Side-chain recognition between a minibinder and a phage-related protein

The target was a phage-related protein, or possibly one domain of it, and the site comprised an N-terminal helix with adjoining strands and loops. The binder was a helical miniprotein of 78 residues. All structures and binding changes were computed, not measured in the laboratory.

Target sequence: MNKNTKKLFMDCFEYLGQQALYQSKDKSYAVQILKRQPDKLYGVGEGHFVGKTLTLEVSVFDVLQPVIGDVFVVNGCKYRIHSPPLRDNSGMVWEINAMIMDN

Starting binder: QNAEGIRRIGRLFRDLAEELLEEKDKDLFYPLMDFFYREFSQLYREAKQSGGSEEEAEEIKKELEKQDKIQKIYERLQ

Predicted structure:
């Protein structure tokens, strides 16, 4: 893969994304994510993503192989991956659906 | 997110897209455009929401238009 392509995606997540903590088995480290907004399901507007679910993107350079059960900590809230992660058309981005965890 | 960050990322996408156009690298061009439009369209919608920034929305729209011109050039060369 082109070095400029990797740099572009890493810069995009840095400038447009936010920090989260990725936790898998006995690993825990900081990554950059992009939150996805559903197109219309929950009445798009303020506050619609503070509930039970989170759809997010993370680069393959930050997380090589996310799996169901892995956790993202975002703004102090833990979200567990509940469906298989999907690669986008670029192959550089994971699209992830997660659900908030109970204490 | 501010107008400067929006312009910076837009320029990086345009620079890579133009490089792919010159090298005729079809395998990455459309996936890159797909990612750009997906992310910038969401940024535009967020900027138009209550509490958003009209200045950021205008900058995002400009970047989307610039990238659209490059895609149209690419399609003509097919």

The target's helix presented Leu8, Phe9, Cys12, Tyr15 and Leu16, and nearby lay the charged Arg36, Glu57, Asp88 and Glu95. The binder met this surface with its first two helices. Each round altered the best design so far, initially the starting binder.

Computationally, the binder carrying L43V bound far less favorably than the starting design. Valine, like leucine, touched target Leu16 from the second helix, but binder Gln42 lost contact with target Gln37, and binder Leu16 with target Leu8. The shorter, beta-branched side chain may have seated the binder less well.

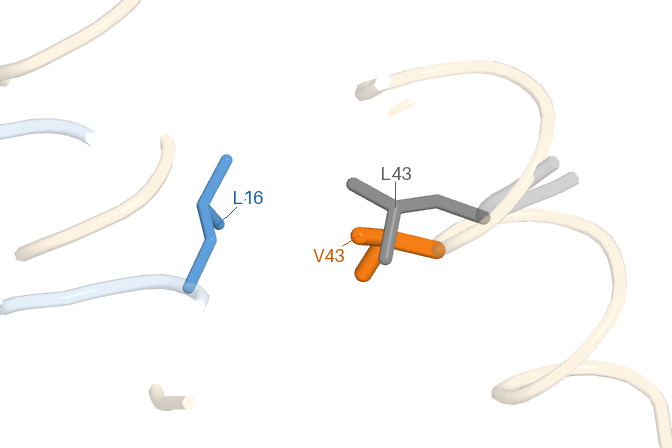
L43V beside target Leu16, with the old side chain gray, the new one orange and target residues blue. These views use one predicted model apiece and draw its polar contacts as dashes; the text goes by what most predictions agree on, which may be fewer bonds.

With L16I, E19P and F40Y, predicted binding weakened sharply, and no reliable pose emerged. Binder Leu16 had rested on target Thr5 and Leu8, Glu19 had hydrogen-bonded to target Asn4, and Phe40 had touched target Leu16. Proline could have disrupted the first helix, although its effect was not isolated.

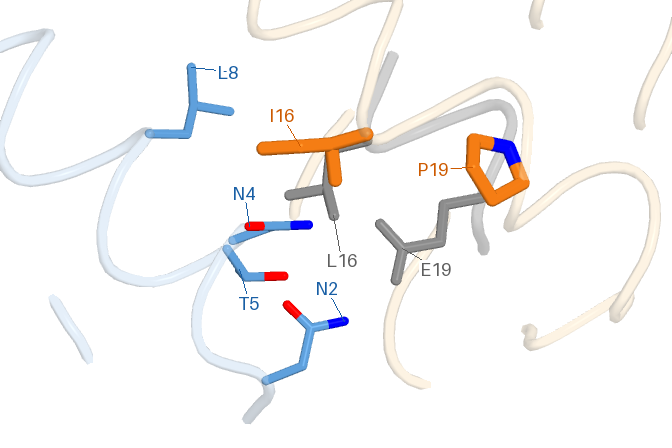
L16I and E19P with target Asn2, Asn4, Thr5 and Leu8.

The next round, L28Q, F35L and E39D, was modelled as far worse than the best design so far, again without a dependable pose. These second-helix swaps put a polar group against target Thr5, removed the ring covering target Phe9, Cys12 and Val93, and shortened the acid paired with target Arg36. Any could have contributed.

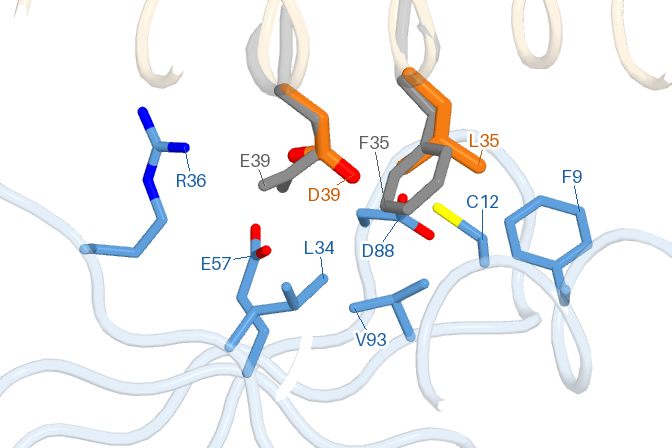
F35L and E39D, laid onto the earlier pose, near target Phe9, Cys12, Arg36 and Val93.

The binder carrying L12Y was predicted to bind less favorably. In the first helix, leucine had touched target Leu8 and Asp11. Tyrosine kept only Asp11, which binder Ile9 no longer reached, suggesting that the ring was too bulky here.

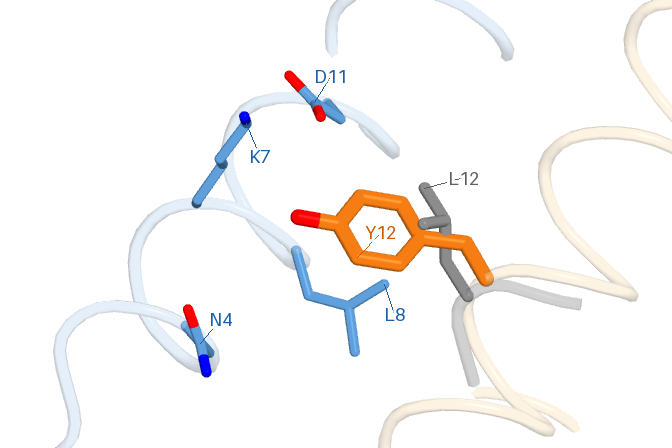
L12Y with target Leu8 and Asp11.

For I9F, computed binding was greatly weakened. Binder Ile9 had nestled among Asp11, Cys12, Tyr15 and Leu16 on the target's helix. Phenylalanine lost Tyr15, and binder Leu12 parted from target Leu8, so a flat ring apparently fitted this patch less well than a compact aliphatic group.

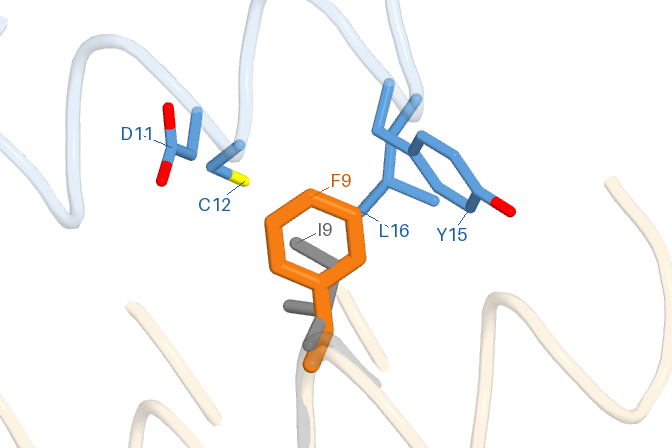
I9F among target Asp11, Cys12, Tyr15 and Leu16.

L28F came out better in the prediction and was carried forward. Leucine had reached only target Thr5, whereas phenylalanine also met Phe9 and Ser90, and binder Asp34 gained a hydrogen bond to target Asn89. The ring probably bridged the target's helix and the neighboring loop.

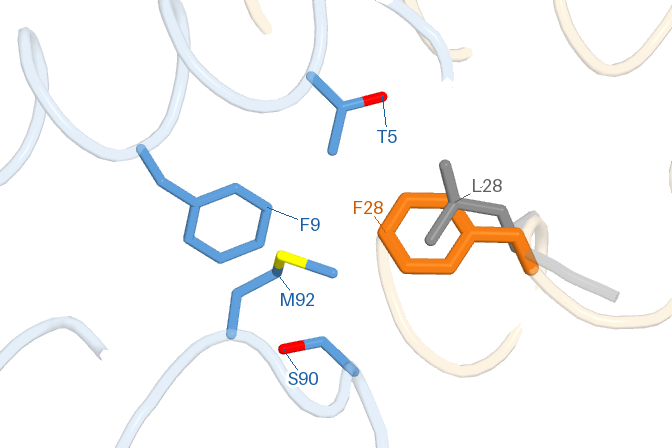
L28F with target Thr5, Phe9 and Ser90.

Computationally, a binder with R38L, L43F and E46T bound far less favorably. Binder Arg38 had formed salt bridges with target Glu57, Asp88 and Glu95, which leucine could not replace. Binder Phe43 added contact with target Leu34, while position 46 still only grazed target Gln37. The lost charge pairing was a plausible, but unproven, cause.

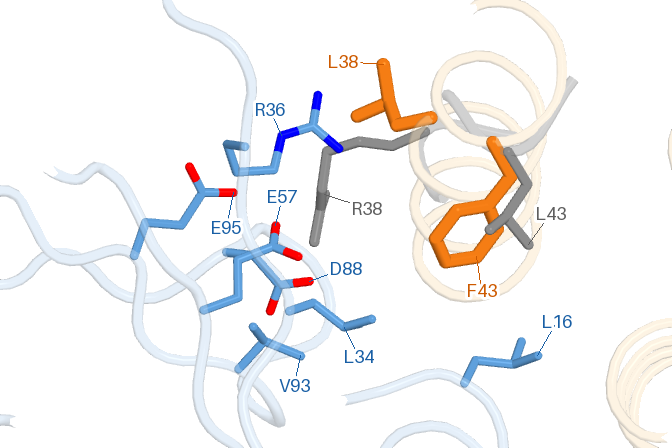
R38L and L43F with target Leu16, Leu34, Glu57, Asp88 and Glu95.

With E39Q, predicted binding was essentially unchanged, and the swap was not kept. Binder Glu39 had touched target Leu34 and paired with Arg36, but lay near the like-charged Glu57. Glutamine gave up those contacts and hydrogen-bonded to Glu57, so relief of repulsion may have offset the losses.

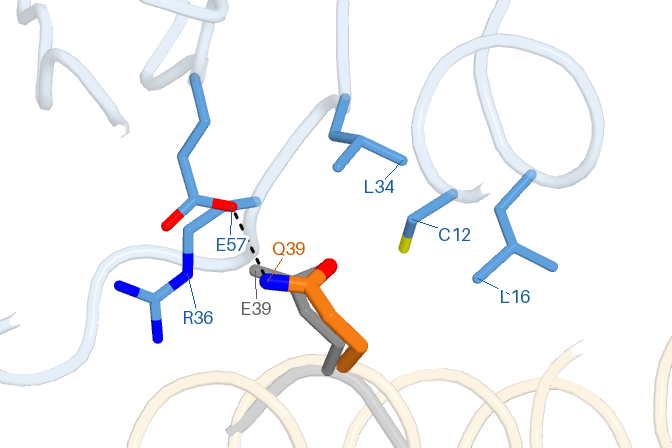
E39Q with target Leu34, Arg36 and Glu57.

Together, E19H, F28H and L32V were modelled as far worse and yielded no trustworthy pose. Binder Glu19 had hydrogen-bonded to target Asn2 and Asn4, while binder Phe28 and Leu32 both lay against target Phe9. A more polar ring and a shorter aliphatic group may have covered it poorly.

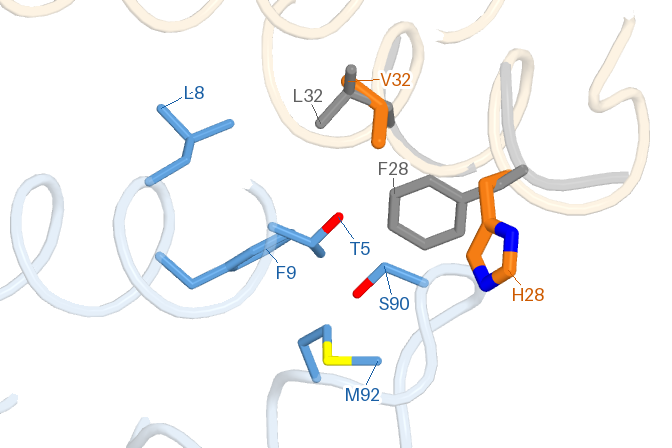
F28H and L32V, laid onto the earlier pose, near target Thr5, Phe9 and Ser90.

The binder carrying I9M, L12I and R38K was computed to bind much less favorably and could not be placed reliably. Two swaps reshaped side chains facing the target's helix, and the third kept the charge beside the target's acids but removed arginine's broad hydrogen-bonding group. Their effects could not be separated.

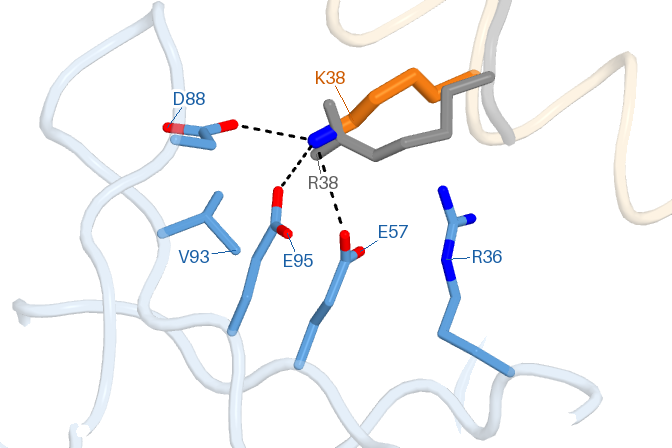
R38K with target Glu57, Asp88 and Glu95.

For F35I, predicted binding fell steeply, leaving the pose uncertain. Binder Phe35 had spanned target Phe9, Cys12 and Val93, joining helix to strand. Isoleucine was also nonpolar, so the ring's reach and shape probably mattered more than hydrophobicity alone.

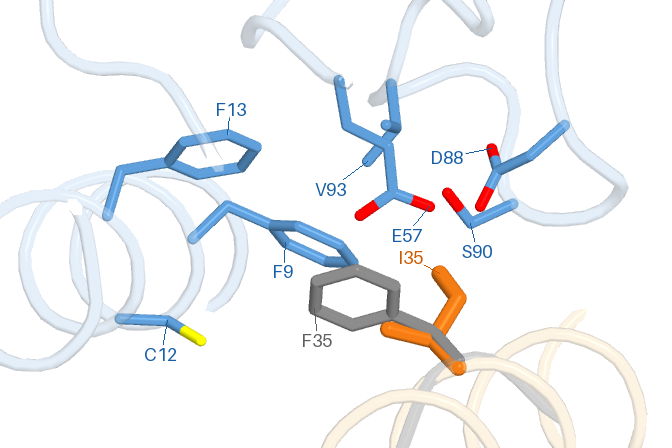
F35I, laid onto the earlier pose, near target Phe9, Cys12 and Val93.

L12S was predicted to be better and became the best design so far. Serine gave up leucine's packing on target Leu8 and Asp11, merely brushing Leu8, while binder Gln1 gained a hydrogen bond to the backbone of target Leu16. Taken with the tyrosine result, this suggested that less bulk let the helices settle together.

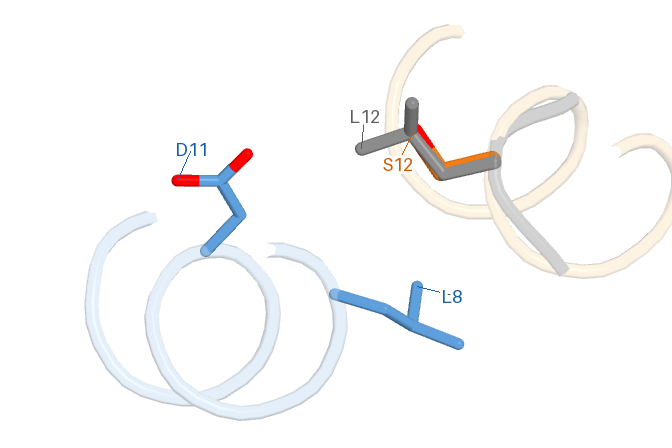
L12S with target Leu8 and Asp11.

Computationally, the binder carrying P31G, E39L and S53M bound more favorably, and all three swaps were kept. Gly31 largely withdrew from target Asn89 and Ser90, and Met53, in a binder loop, made no lasting contact. Binder Leu39 exchanged glutamate's mixed charge interactions for nonpolar packing on target Leu16 and Leu34. Binder Phe35 additionally reached target Phe13 and Leu34, although Phe28 left target Phe9 and Gln1 left target Leu16. A more continuous hydrophobic patch may have helped, but no single swap could be credited.

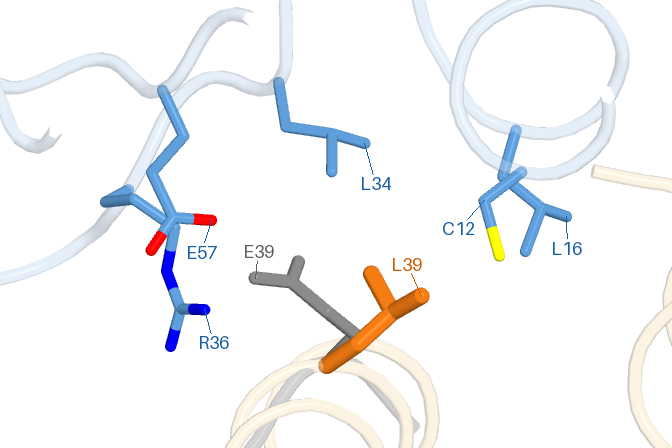
E39L with target Leu16, Leu34, Arg36 and Glu57.

With E46K, computed binding weakened greatly. Binder Glu46 had only skimmed target Gln37, and lysine found no stable partner. Elsewhere, binder Arg38 lost its salt bridge to target Asp88, and Ile9 its contact with target Tyr15. The local contacts did not explain so large an effect.

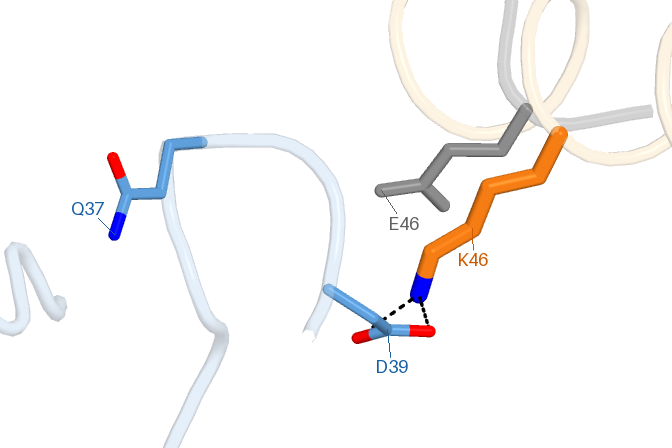
E46K near target Gln37 and Asp39.

The first-helix swaps F13M, L16I and E19D were modelled as worse. Binder Met13 kept target Leu8 but lost Cys12, Ile16 traded target Thr5 for Asn4, and Asp19 lost glutamate's hydrogen bonds to target Asn2 and Asn4, perhaps for lack of reach. The penalty could not be assigned to one swap.

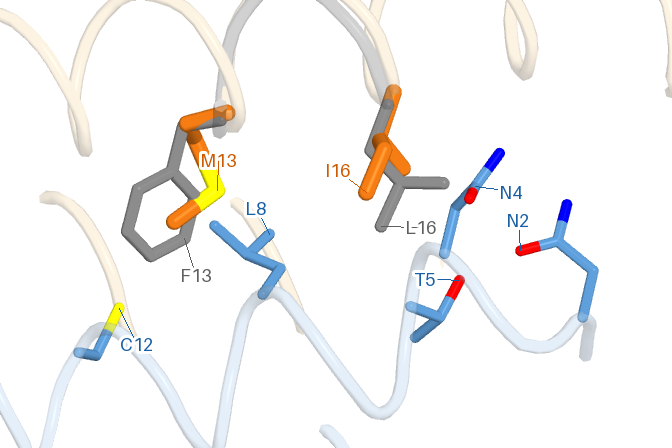
L16I and F13M with target Asn4, Thr5, Leu8 and Cys12.

The binder carrying F36V was predicted to bind less favorably. Binder Phe36 had no steady target contact, and valine scarcely met target Leu8. Yet binder Ile9 lost target Tyr15 and binder Phe13 lost target Cys12, suggesting that the ring had supported the interface from within the binder.

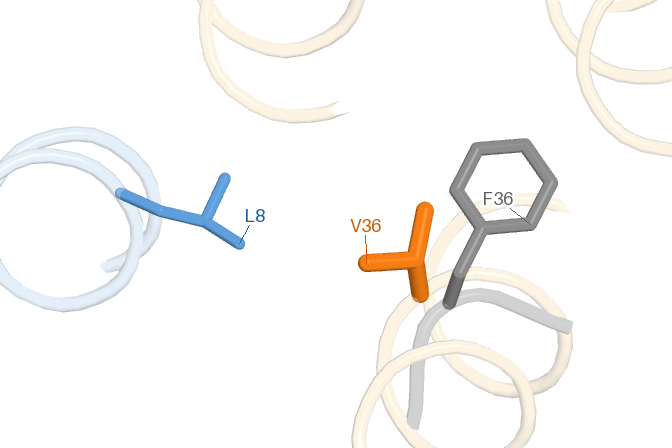
F36V near target Leu8.

For G31T, predicted binding was much weakened. Threonine pressed on target Asn89 and Ser90, which glycine had hardly touched, while binder Leu32 lost target Phe9 and binder Phe35 lost target Phe13 and Leu34. Proline had also contacted this loop, so a side chain here may have held the second helix off the hydrophobic patch.

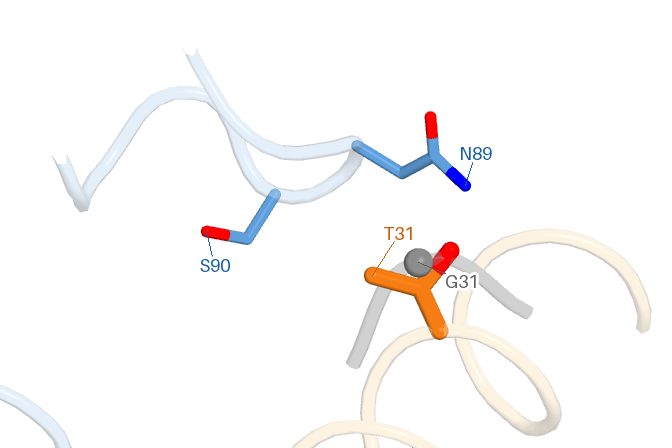
G31T with target Asn89 and Ser90.

R11Q was computed to be about equivalent to the best design so far and was not kept. Neither side chain at this first-helix position consistently touched the target, which probably explained the indifference to charge.

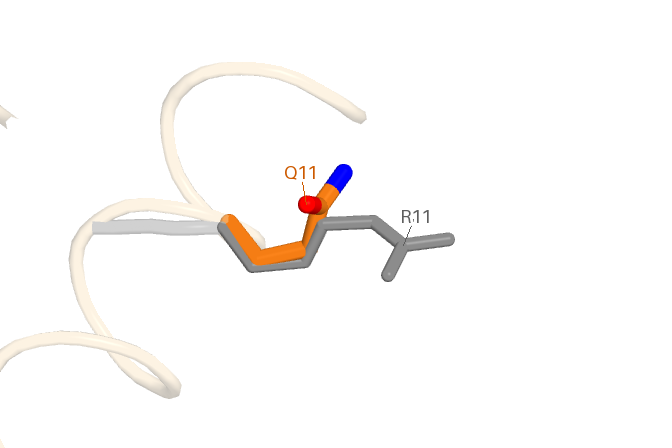
R11Q, with no target residue close enough to be drawn.

The best design overall carried L12S, L28F, P31G, E39L and S53M. It was predicted to bind far better than the starting binder, with a confidently modelled interface.

Final binder: QNAEGIRRIGRSFRDLAEELLEEKDKDFFYGLMDFFYRLFSQLYREAKQSGGMEEEAEEIKKELEKQDKIQKIYERLQ

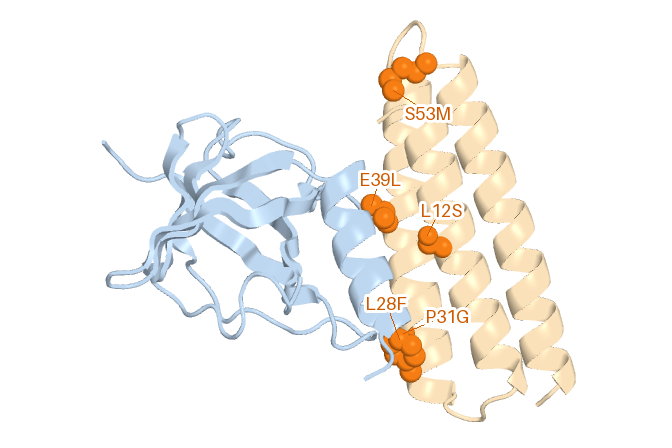
The final complex, with the target pale blue, the binder pale orange and side chains that differ from the start as orange spheres.

The predictions favored a close-fitting nonpolar face against the target's helix and adjacent strands. In the binder, this meant Ile9 against target Tyr15 and its neighbors, an aromatic ring at 35 over target Phe9, Phe13, Leu34 and Val93, another at 28 beside target Thr5, and Leu43 on target Leu16. Binder Phe13, Leu16, Leu32 and Leu39 completed the face, though these residues were assessed only in combined swaps, and Phe36 seemed to brace it. At the polar margins, the favored design retained Arg38 for the target's acidic cluster, Glu19 for target Asn2 and Asn4, and Arg8 and Gln42 as further hydrogen-bonding partners.

The predictions also favored small residues at binder positions 12 and 31. They disfavored rings at 9 and 12, threonine at 31, smaller beta-branched residues at 35, 36 and 43, and lysine at 46. Added contact appeared useful only where it left the neighboring side chains seated.